The target was an SDR family (short-chain dehydrogenase/reductase) oxidoreductase from Exiguobacterium, possibly a single domain of it. Its site comprised an exposed strand edge and the flanking helices.

Target sequence: MSGGADASNLAYIASKGALIAITPALANGVGQYGISVNAFDPGPTDSGWIDAAFRDELVPLFPHGRVGTPEDTARYVSFLMGRDGMWVNGQHLHVDGGFIGR

Starting 70-residue minibinder: MKRKFKLRKVEDDFYEFVEVDEDGKERVKAEFNDDVRTIVIFTDEFFTLEDLEQLLEAIEEAVEFVEERE

Here is the predicted structure of the unmutated complex.
């Protein structure tokens, strides 16, 4: 997204940092109830808000040459939320096509 | 303005932690599957300190829900 240090960007960075930092503690705190907790970052996704010029800026930042879609996110969330994902716990997961603008 | 987060059932075993603004617009910031007991928090969503406190309350609600299914 943005590489600059304006006030709104800093607040967003701090929000993400806080979620990443607390995720292992949350997983530990509720693990006795059999509950797993993970943090998930889909990267930039195109749900219809991206115009052509902005898309041209984003595409080179994805190794596969396309911006992610809501369906890309949904597939992996379904994995995490099913039996096959049960051993993933306390993790911060980037499921973003390798997006290098982070 | 007070934001509202709540654990909302959307289908069997599947719940959302949803922020609803005063116009009724919804942002899903976390999800919970009660069957496999998994919470996913979306870090691309913005959380204020108050939002984080409310998320913790929602996670406590999920714990209570699991205990009730014992």
């Amino acid at each position: 997204m943005s590489g600059g240090a304006d006030a709104s960007n800093l607040a967003y960075i701090a929000s993400k940092g806080a979620l990443i930092a607390i995720t292992p503690a949350l997983a530990n705190g509720v693990g006795q109830y059999g509950i797993s907790v993970n943090a998930f970052d889909p990267g930039p996704t195109d749900s219809g808000w991206i115009d052509a010029a902005f898309r041209d800026e984003l595409v080179p930042l994805f190794p596969h040459g396309r911006v992610g879609t809501p369906e890309d996110t949904a597939r992996y969330v379904s994995f995490l939320m099913g039996r096959d994902g049960m051993w993933v716990n306390g993790q911060h997961l980037h499921v973003d096509g390798g997006f290098i603008g982070r | 303005m007070k934001r509202k987060f709540k654990l909302r059932k959307v289908e069997d075993d599947f719940y959302e932690f949803v922020e609803v603004d005063e116009d009724g617009k919804e942002r899903v910031k976390a999800e919970f599957n009660d069957d496999v007991r998994t919470i996913v928090i979306f870090t691309d969503e913005f959380f204020t300190l108050e939002d984080l406190e409310q998320l913790l309350e929602a996670i406590e609600e999920a714990v209570e829900f699991v205990e009730e299914r014992e």

The binder's fourth strand paired with target Ser36 to Phe40, while its helix lay along target Leu19, Leu26 and Tyr33. All structures and binding outcomes here are predictions, with no experimental measurements behind them.

## Design 1

T38W replaced a fourth-strand threonine that rested against target Met81. Its effect on binding was a probable impairment in the prediction. Tryptophan added contacts with target Ser36 and Asn38 and hydrogen-bonded to the Leu80 backbone, but binder Val40 lost Leu80. The bulky ring may have crowded its neighbor.

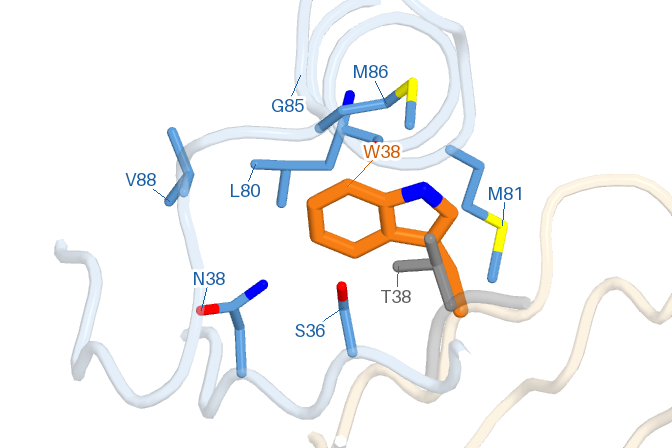
T38W (old side chain gray, new orange) near target Asn38, Leu80 and Met81 (blue). In every panel, a dashed line is a polar contact in that particular model; the text goes by what most predictions agree on, which may be fewer bonds.

## Design 2

F42A removed a fourth-strand ring that touched target Phe40. The predicted binding verdict: worsened. Alanine still reached Phe40 but presumably covered less of it, and binder Phe46 lost target Ala11 and Ser15.

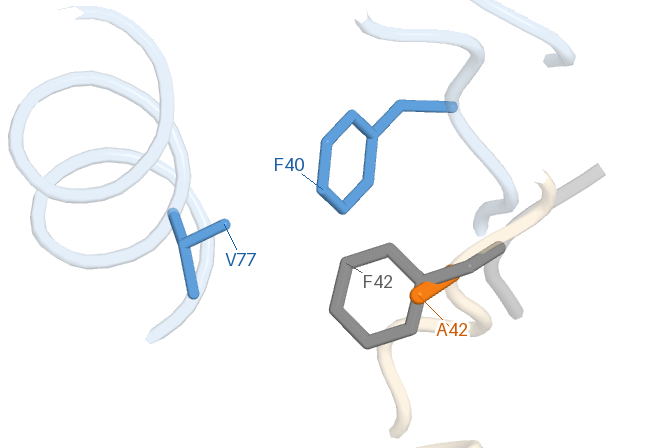
F42A near target Phe40 and Val77.

## Design 3

R37W/D44I changed two binder positions. Arg37, on the fourth strand, hydrogen-bonded to the target's Tyr33 backbone, touched Gly34 and Ile35, and paired with Ser36; loop residue Asp44 touched target Pro42. For this variant, predicted binding deteriorated sharply. No reliable placement emerged, so contacts could not explain the loss or assign it to either change.

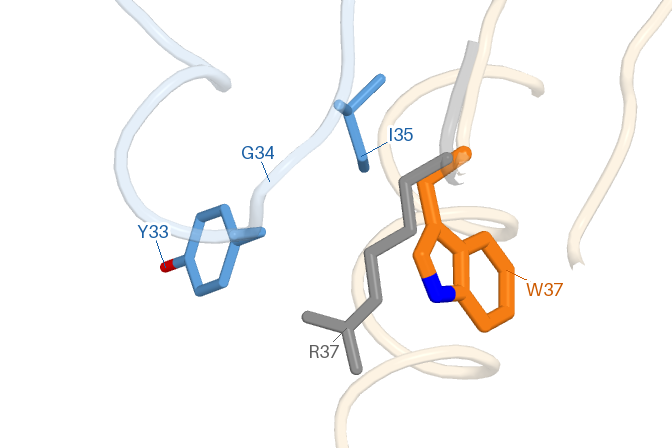
R37W near target Tyr33, Gly34 and Ile35.

## Design 4

E31Y/R37N altered the same arginine and third-strand Glu31, which grazed target Val77 and Met81. The pair weakened predicted binding. Tyrosine settled against both residues, while asparagine kept the strand pairing but lost target Gly34 and the hydrogen bond to Tyr33. Its shorter reach was a plausible cause, though neither change was tested alone.

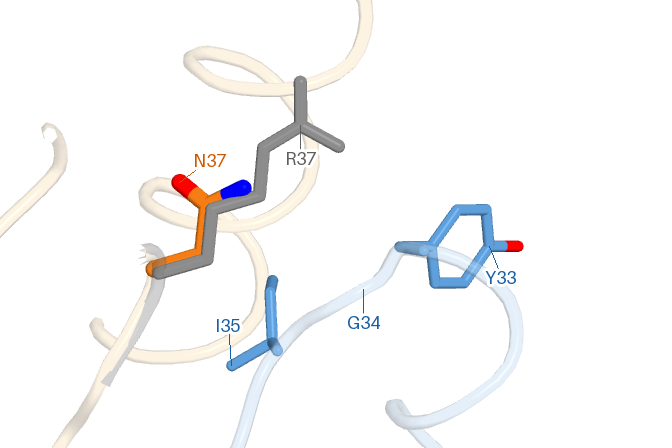
R37N near target Tyr33, Gly34 and Ile35.

## Design 5

R37H/V40F changed Arg37 along with binder Val40, a strand residue nestled among target Phe40, Leu80 and Met81. Relative to the working design, it was predicted to bind far worse. Its position on the target was uncertain. Crowding by the new phenylalanine and loss of the arginine were both possible causes.

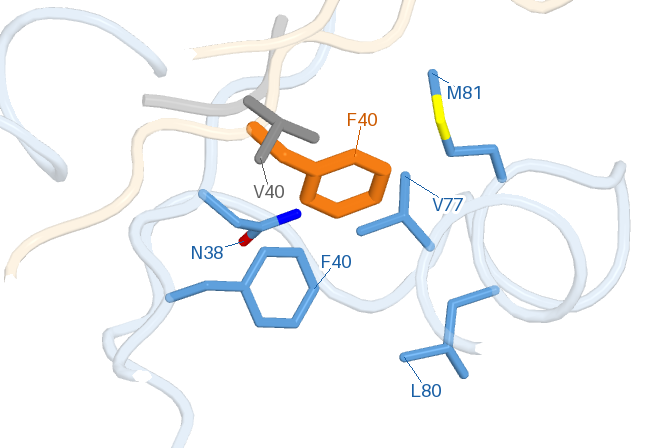
V40F near target Phe40, Leu80 and Met81.

## Design 6

R37V/V63P replaced Arg37 and helix residue Val63, which lay against target Val30 and Tyr33. The computed verdict was strongly detrimental. No dependable complex was modelled. Valine cannot supply arginine's side-chain hydrogen bond and proline tends to break helices, so either could have contributed.

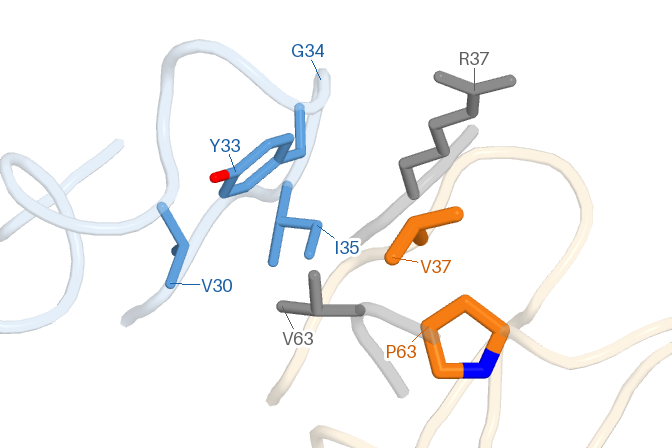
R37V/V63P near target Val30, Tyr33 and Ile35.

## Design 7

T38Q returned to the binder threonine beside target Met81. For predicted binding, it was probably a wash. Glutamine kept Met81 and hydrogen-bonded to target Asn38 and the Leu80 and Gly85 backbones. Those bonds may only have repaid the cost of displacing water from polar groups.

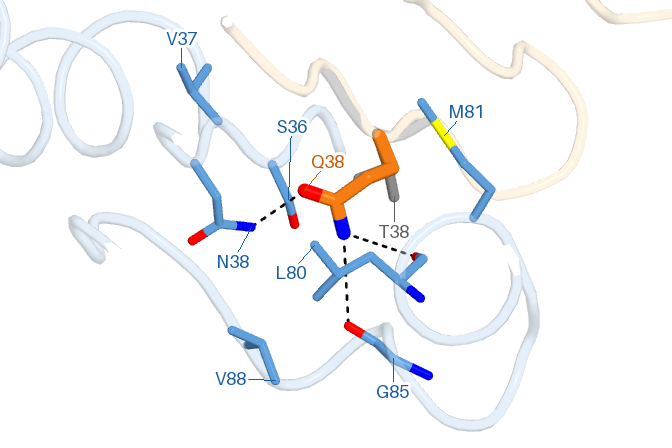
T38Q near target Asn38, Leu80, Met81 and Gly85.

## Design 8

L52E changed a helix leucine that touched target Leu19. The predicted binding verdict: improved. Glutamate kept Leu19, reached target Ala18 and Ile22, and hydrogen-bonded to Ser15, while binder Thr43 gained contact with target Phe40 and His92. A nonpolar stem with a polar tip seemed to suit this mixed surface. L52E became the working design.

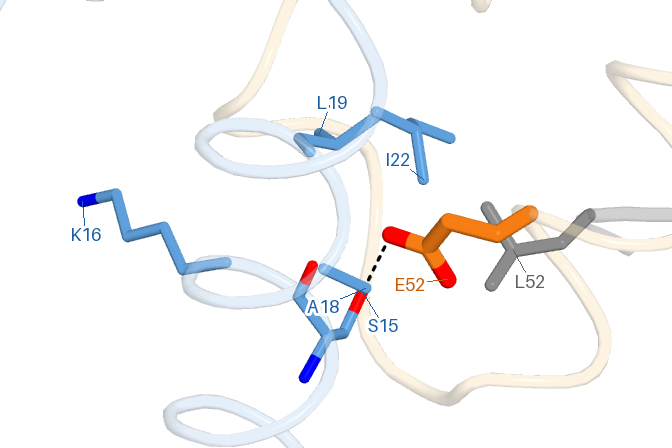
L52E near target Ser15, Ala18, Leu19 and Ile22.

## Design 9

V36T/F47S changed two loop residues: Val36 touched target Gly82 and Met86, and Phe47 lay against target Tyr12, sharing a backbone hydrogen bond with it. Predicted binding persisted essentially unchanged. Threonine added contact with target Arg83 and a hydrogen bond to the Met81 backbone; serine kept only the backbone bond to Tyr12. Gain and loss may have cancelled, and neither change was kept.

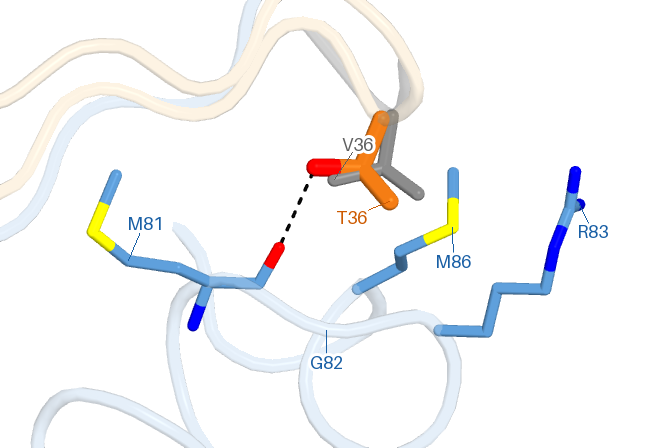
V36T near target Met81, Gly82, Arg83 and Met86.

## Design 10

F42L replaced the strand phenylalanine, which now rested on target Val77. It weakened predicted binding greatly. Leucine lost Val77 and only brushed target Phe40, and binder Thr43 lost its close fit against target Ala39, Phe40 and His92. The ring may have helped seat the adjoining loop.

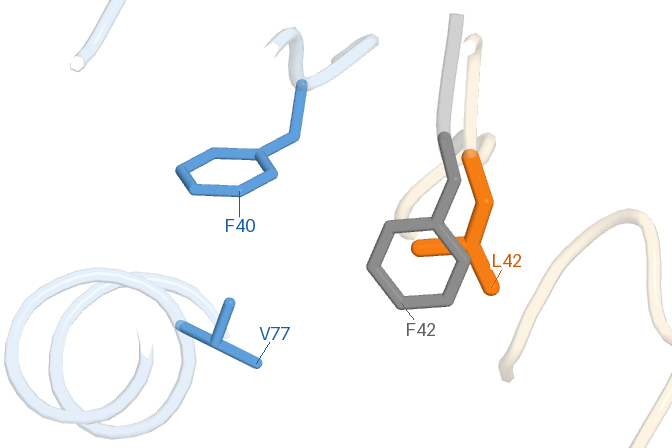
F42L near target Phe40 and Val77.

## Design 11

R37I/V66D altered Arg37 and helix residue Val66, both of which touched target Ile35. Compared with the working design, it was expected to bind much worse. It could not be placed reliably. Losing the arginine or putting a charge against nonpolar Ile35 might have been responsible.

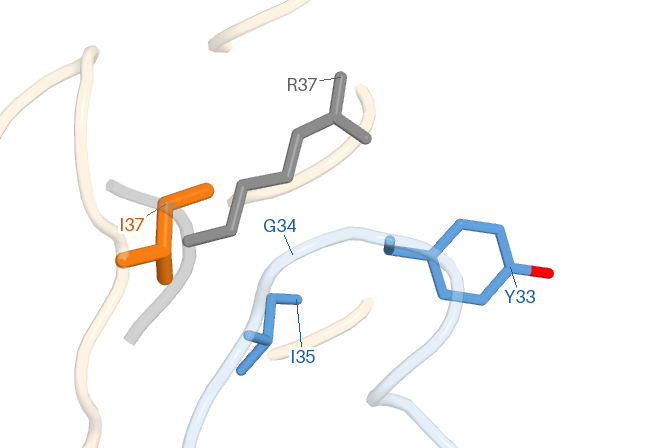
R37I near target Tyr33, Gly34 and Ile35.

## Design 12

D44N neutralized the loop aspartate beside target Pro42. The computed verdict was inconsequential. Asparagine kept that contact, suggesting that the charge mattered little there.

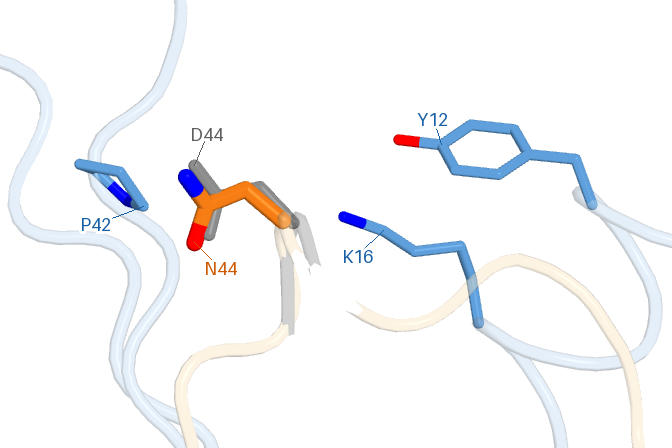
D44N near target Tyr12, Lys16 and Pro42.

## Design 13

V36T/T48D changed Val36, beside target Gly82 and Met86, and loop residue Thr48, which skimmed target Ala11 and Ser15. Its effect on binding was a probable improvement in the prediction. Thr36 again bonded to the target's Met81 backbone and touched Arg83, which now formed a salt bridge with binder Asp35. Asp48 stayed peripheral, though aspartate just before a helix can stabilize it. Neither change was isolated, and both joined L52E in the working design.

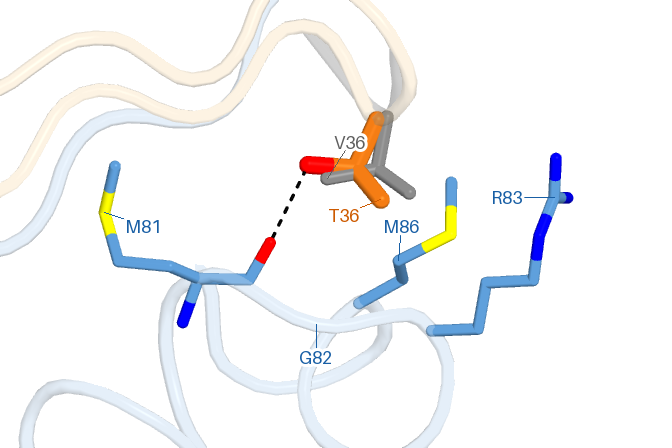
V36T near target Met81, Gly82, Arg83 and Met86.

## Design 14

F42L was tried on the new working design, where the ring touched both target Phe40 and Val77. The predicted binding verdict: steady. Leucine again made only glancing contact with Phe40, but binder Thr43 lost just target His92. A better-seated loop might explain the contrast with design 10, although the contacts did not settle it. Binder Phe42 stayed.

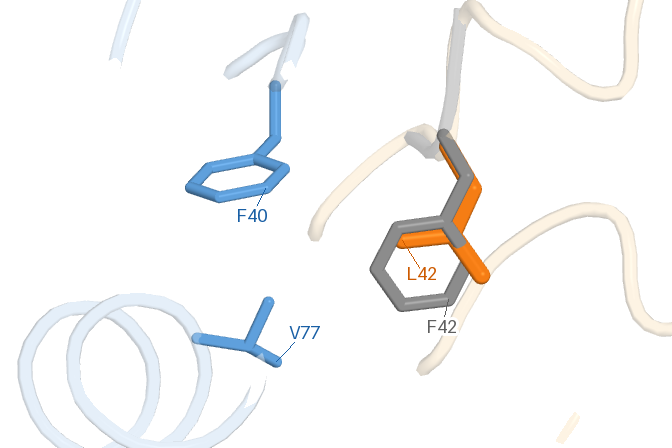
F42L near target Phe40 and Val77.

## Design 15

F42I replaced the same ring against target Phe40 and Val77. For this variant, predicted binding deteriorated steeply. Isoleucine hardly reached Phe40, and binder Thr43 lost target His92, much as with leucine. The contacts did not explain why the outcomes differed.

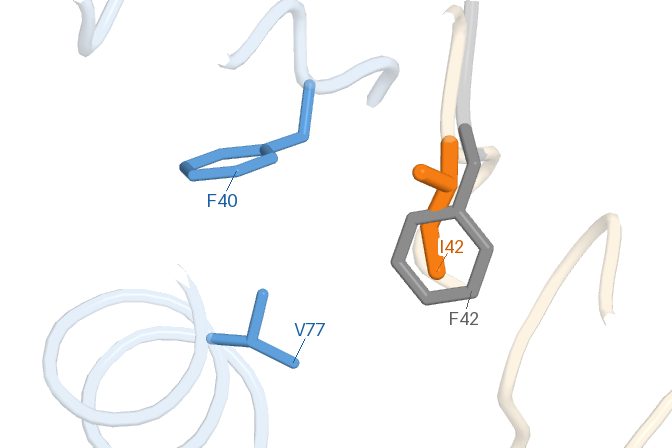
F42I near target Phe40 and Val77.

## Design 16

I59V shortened a helix residue lying against target Leu26. It left predicted binding about as it was. Valine kept that contact and binder Leu55 joined in, perhaps making up for the missing carbon.

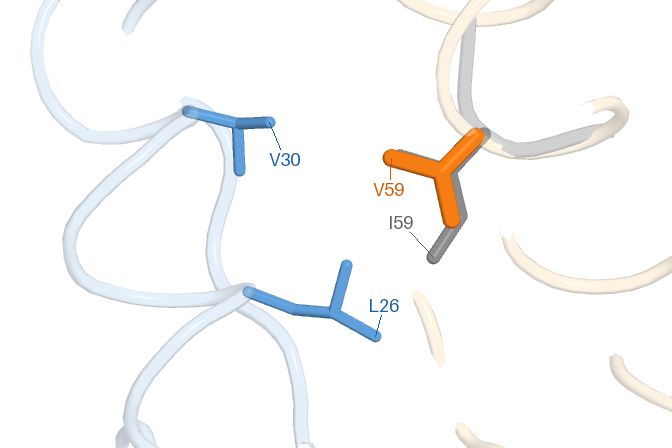
I59V near target Leu26 and Val30.

## Design 17

T43N/F47K changed the loop after the fourth strand. Thr43 hydrogen-bonded to target Lys16 and the Phe40 backbone and touched Leu19, Ala39, Phe40 and His92; Phe47 held target Tyr12. Relative to the working design, it was predicted to bind far worse. Asparagine kept the backbone pairing and bonded to His92, but lost the side-chain bond to Phe40 and the snug fit against it and Ala39. Lysine lost the backbone bond to Tyr12. Either change could have loosened the loop.

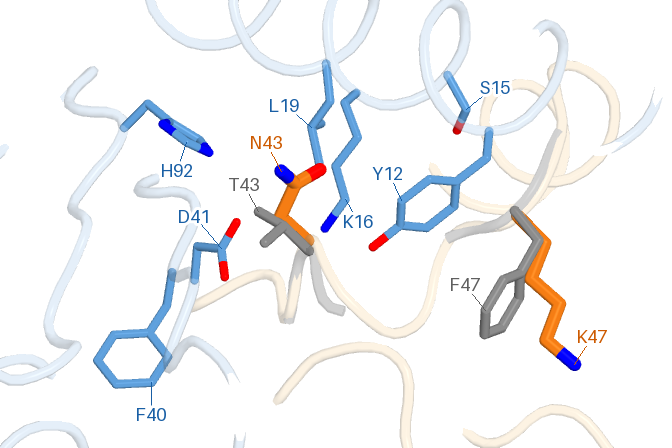
T43N/F47K near target Tyr12, Lys16, Phe40 and His92.

## The final design

The best was design 13, carrying V36T/T48D/L52E. It was predicted to bind far better than the start, with a confidently modelled interface.

Final sequence: MKRKFKLRKVEDDFYEFVEVDEDGKERVKAEFNDDTRTIVIFTDEFFDLEDEEQLLEAIEEAVEFVEERE

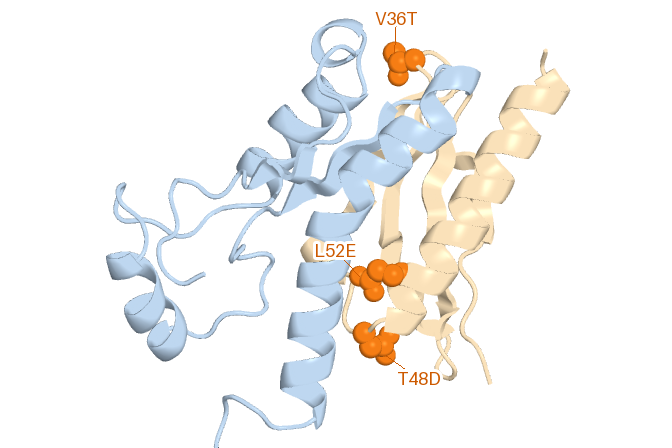
The final complex, with the target pale blue, the binder pale orange and the changed side chains as orange spheres.

## What this target wants

The predictions favored a binder strand, Arg37 through Thr43, paired with target Ser36 to Phe40. Arginine at binder position 37 reached the target's Tyr33 backbone, and every variant lacking it fared worse, though each carried a second change. Binder position 38 accepted threonine or glutamine, while Val40 and Phe42 covered the nonpolar patch of target Phe40, Val77, Leu80 and Met81. Phenylalanine was the safest choice at 42, where leucine was tolerated in only one background.

Along the binder helix, the models favored glutamate at 52 to meet target Ser15, with nonpolar residues at 56, 59, 63 and 66 facing target Leu26, Val30 and Ile35. In the loops, they favored Thr36 together with Asp48, and retained Thr43 and Phe47's backbone bond to target Tyr12.

The predictions argued against tryptophan at binder position 38 and alanine or isoleucine at 42. With less certainty, since these came in pairs, they also discouraged bulk at 40, asparagine at 43, lysine at 47, proline at 63 and a charge at 66.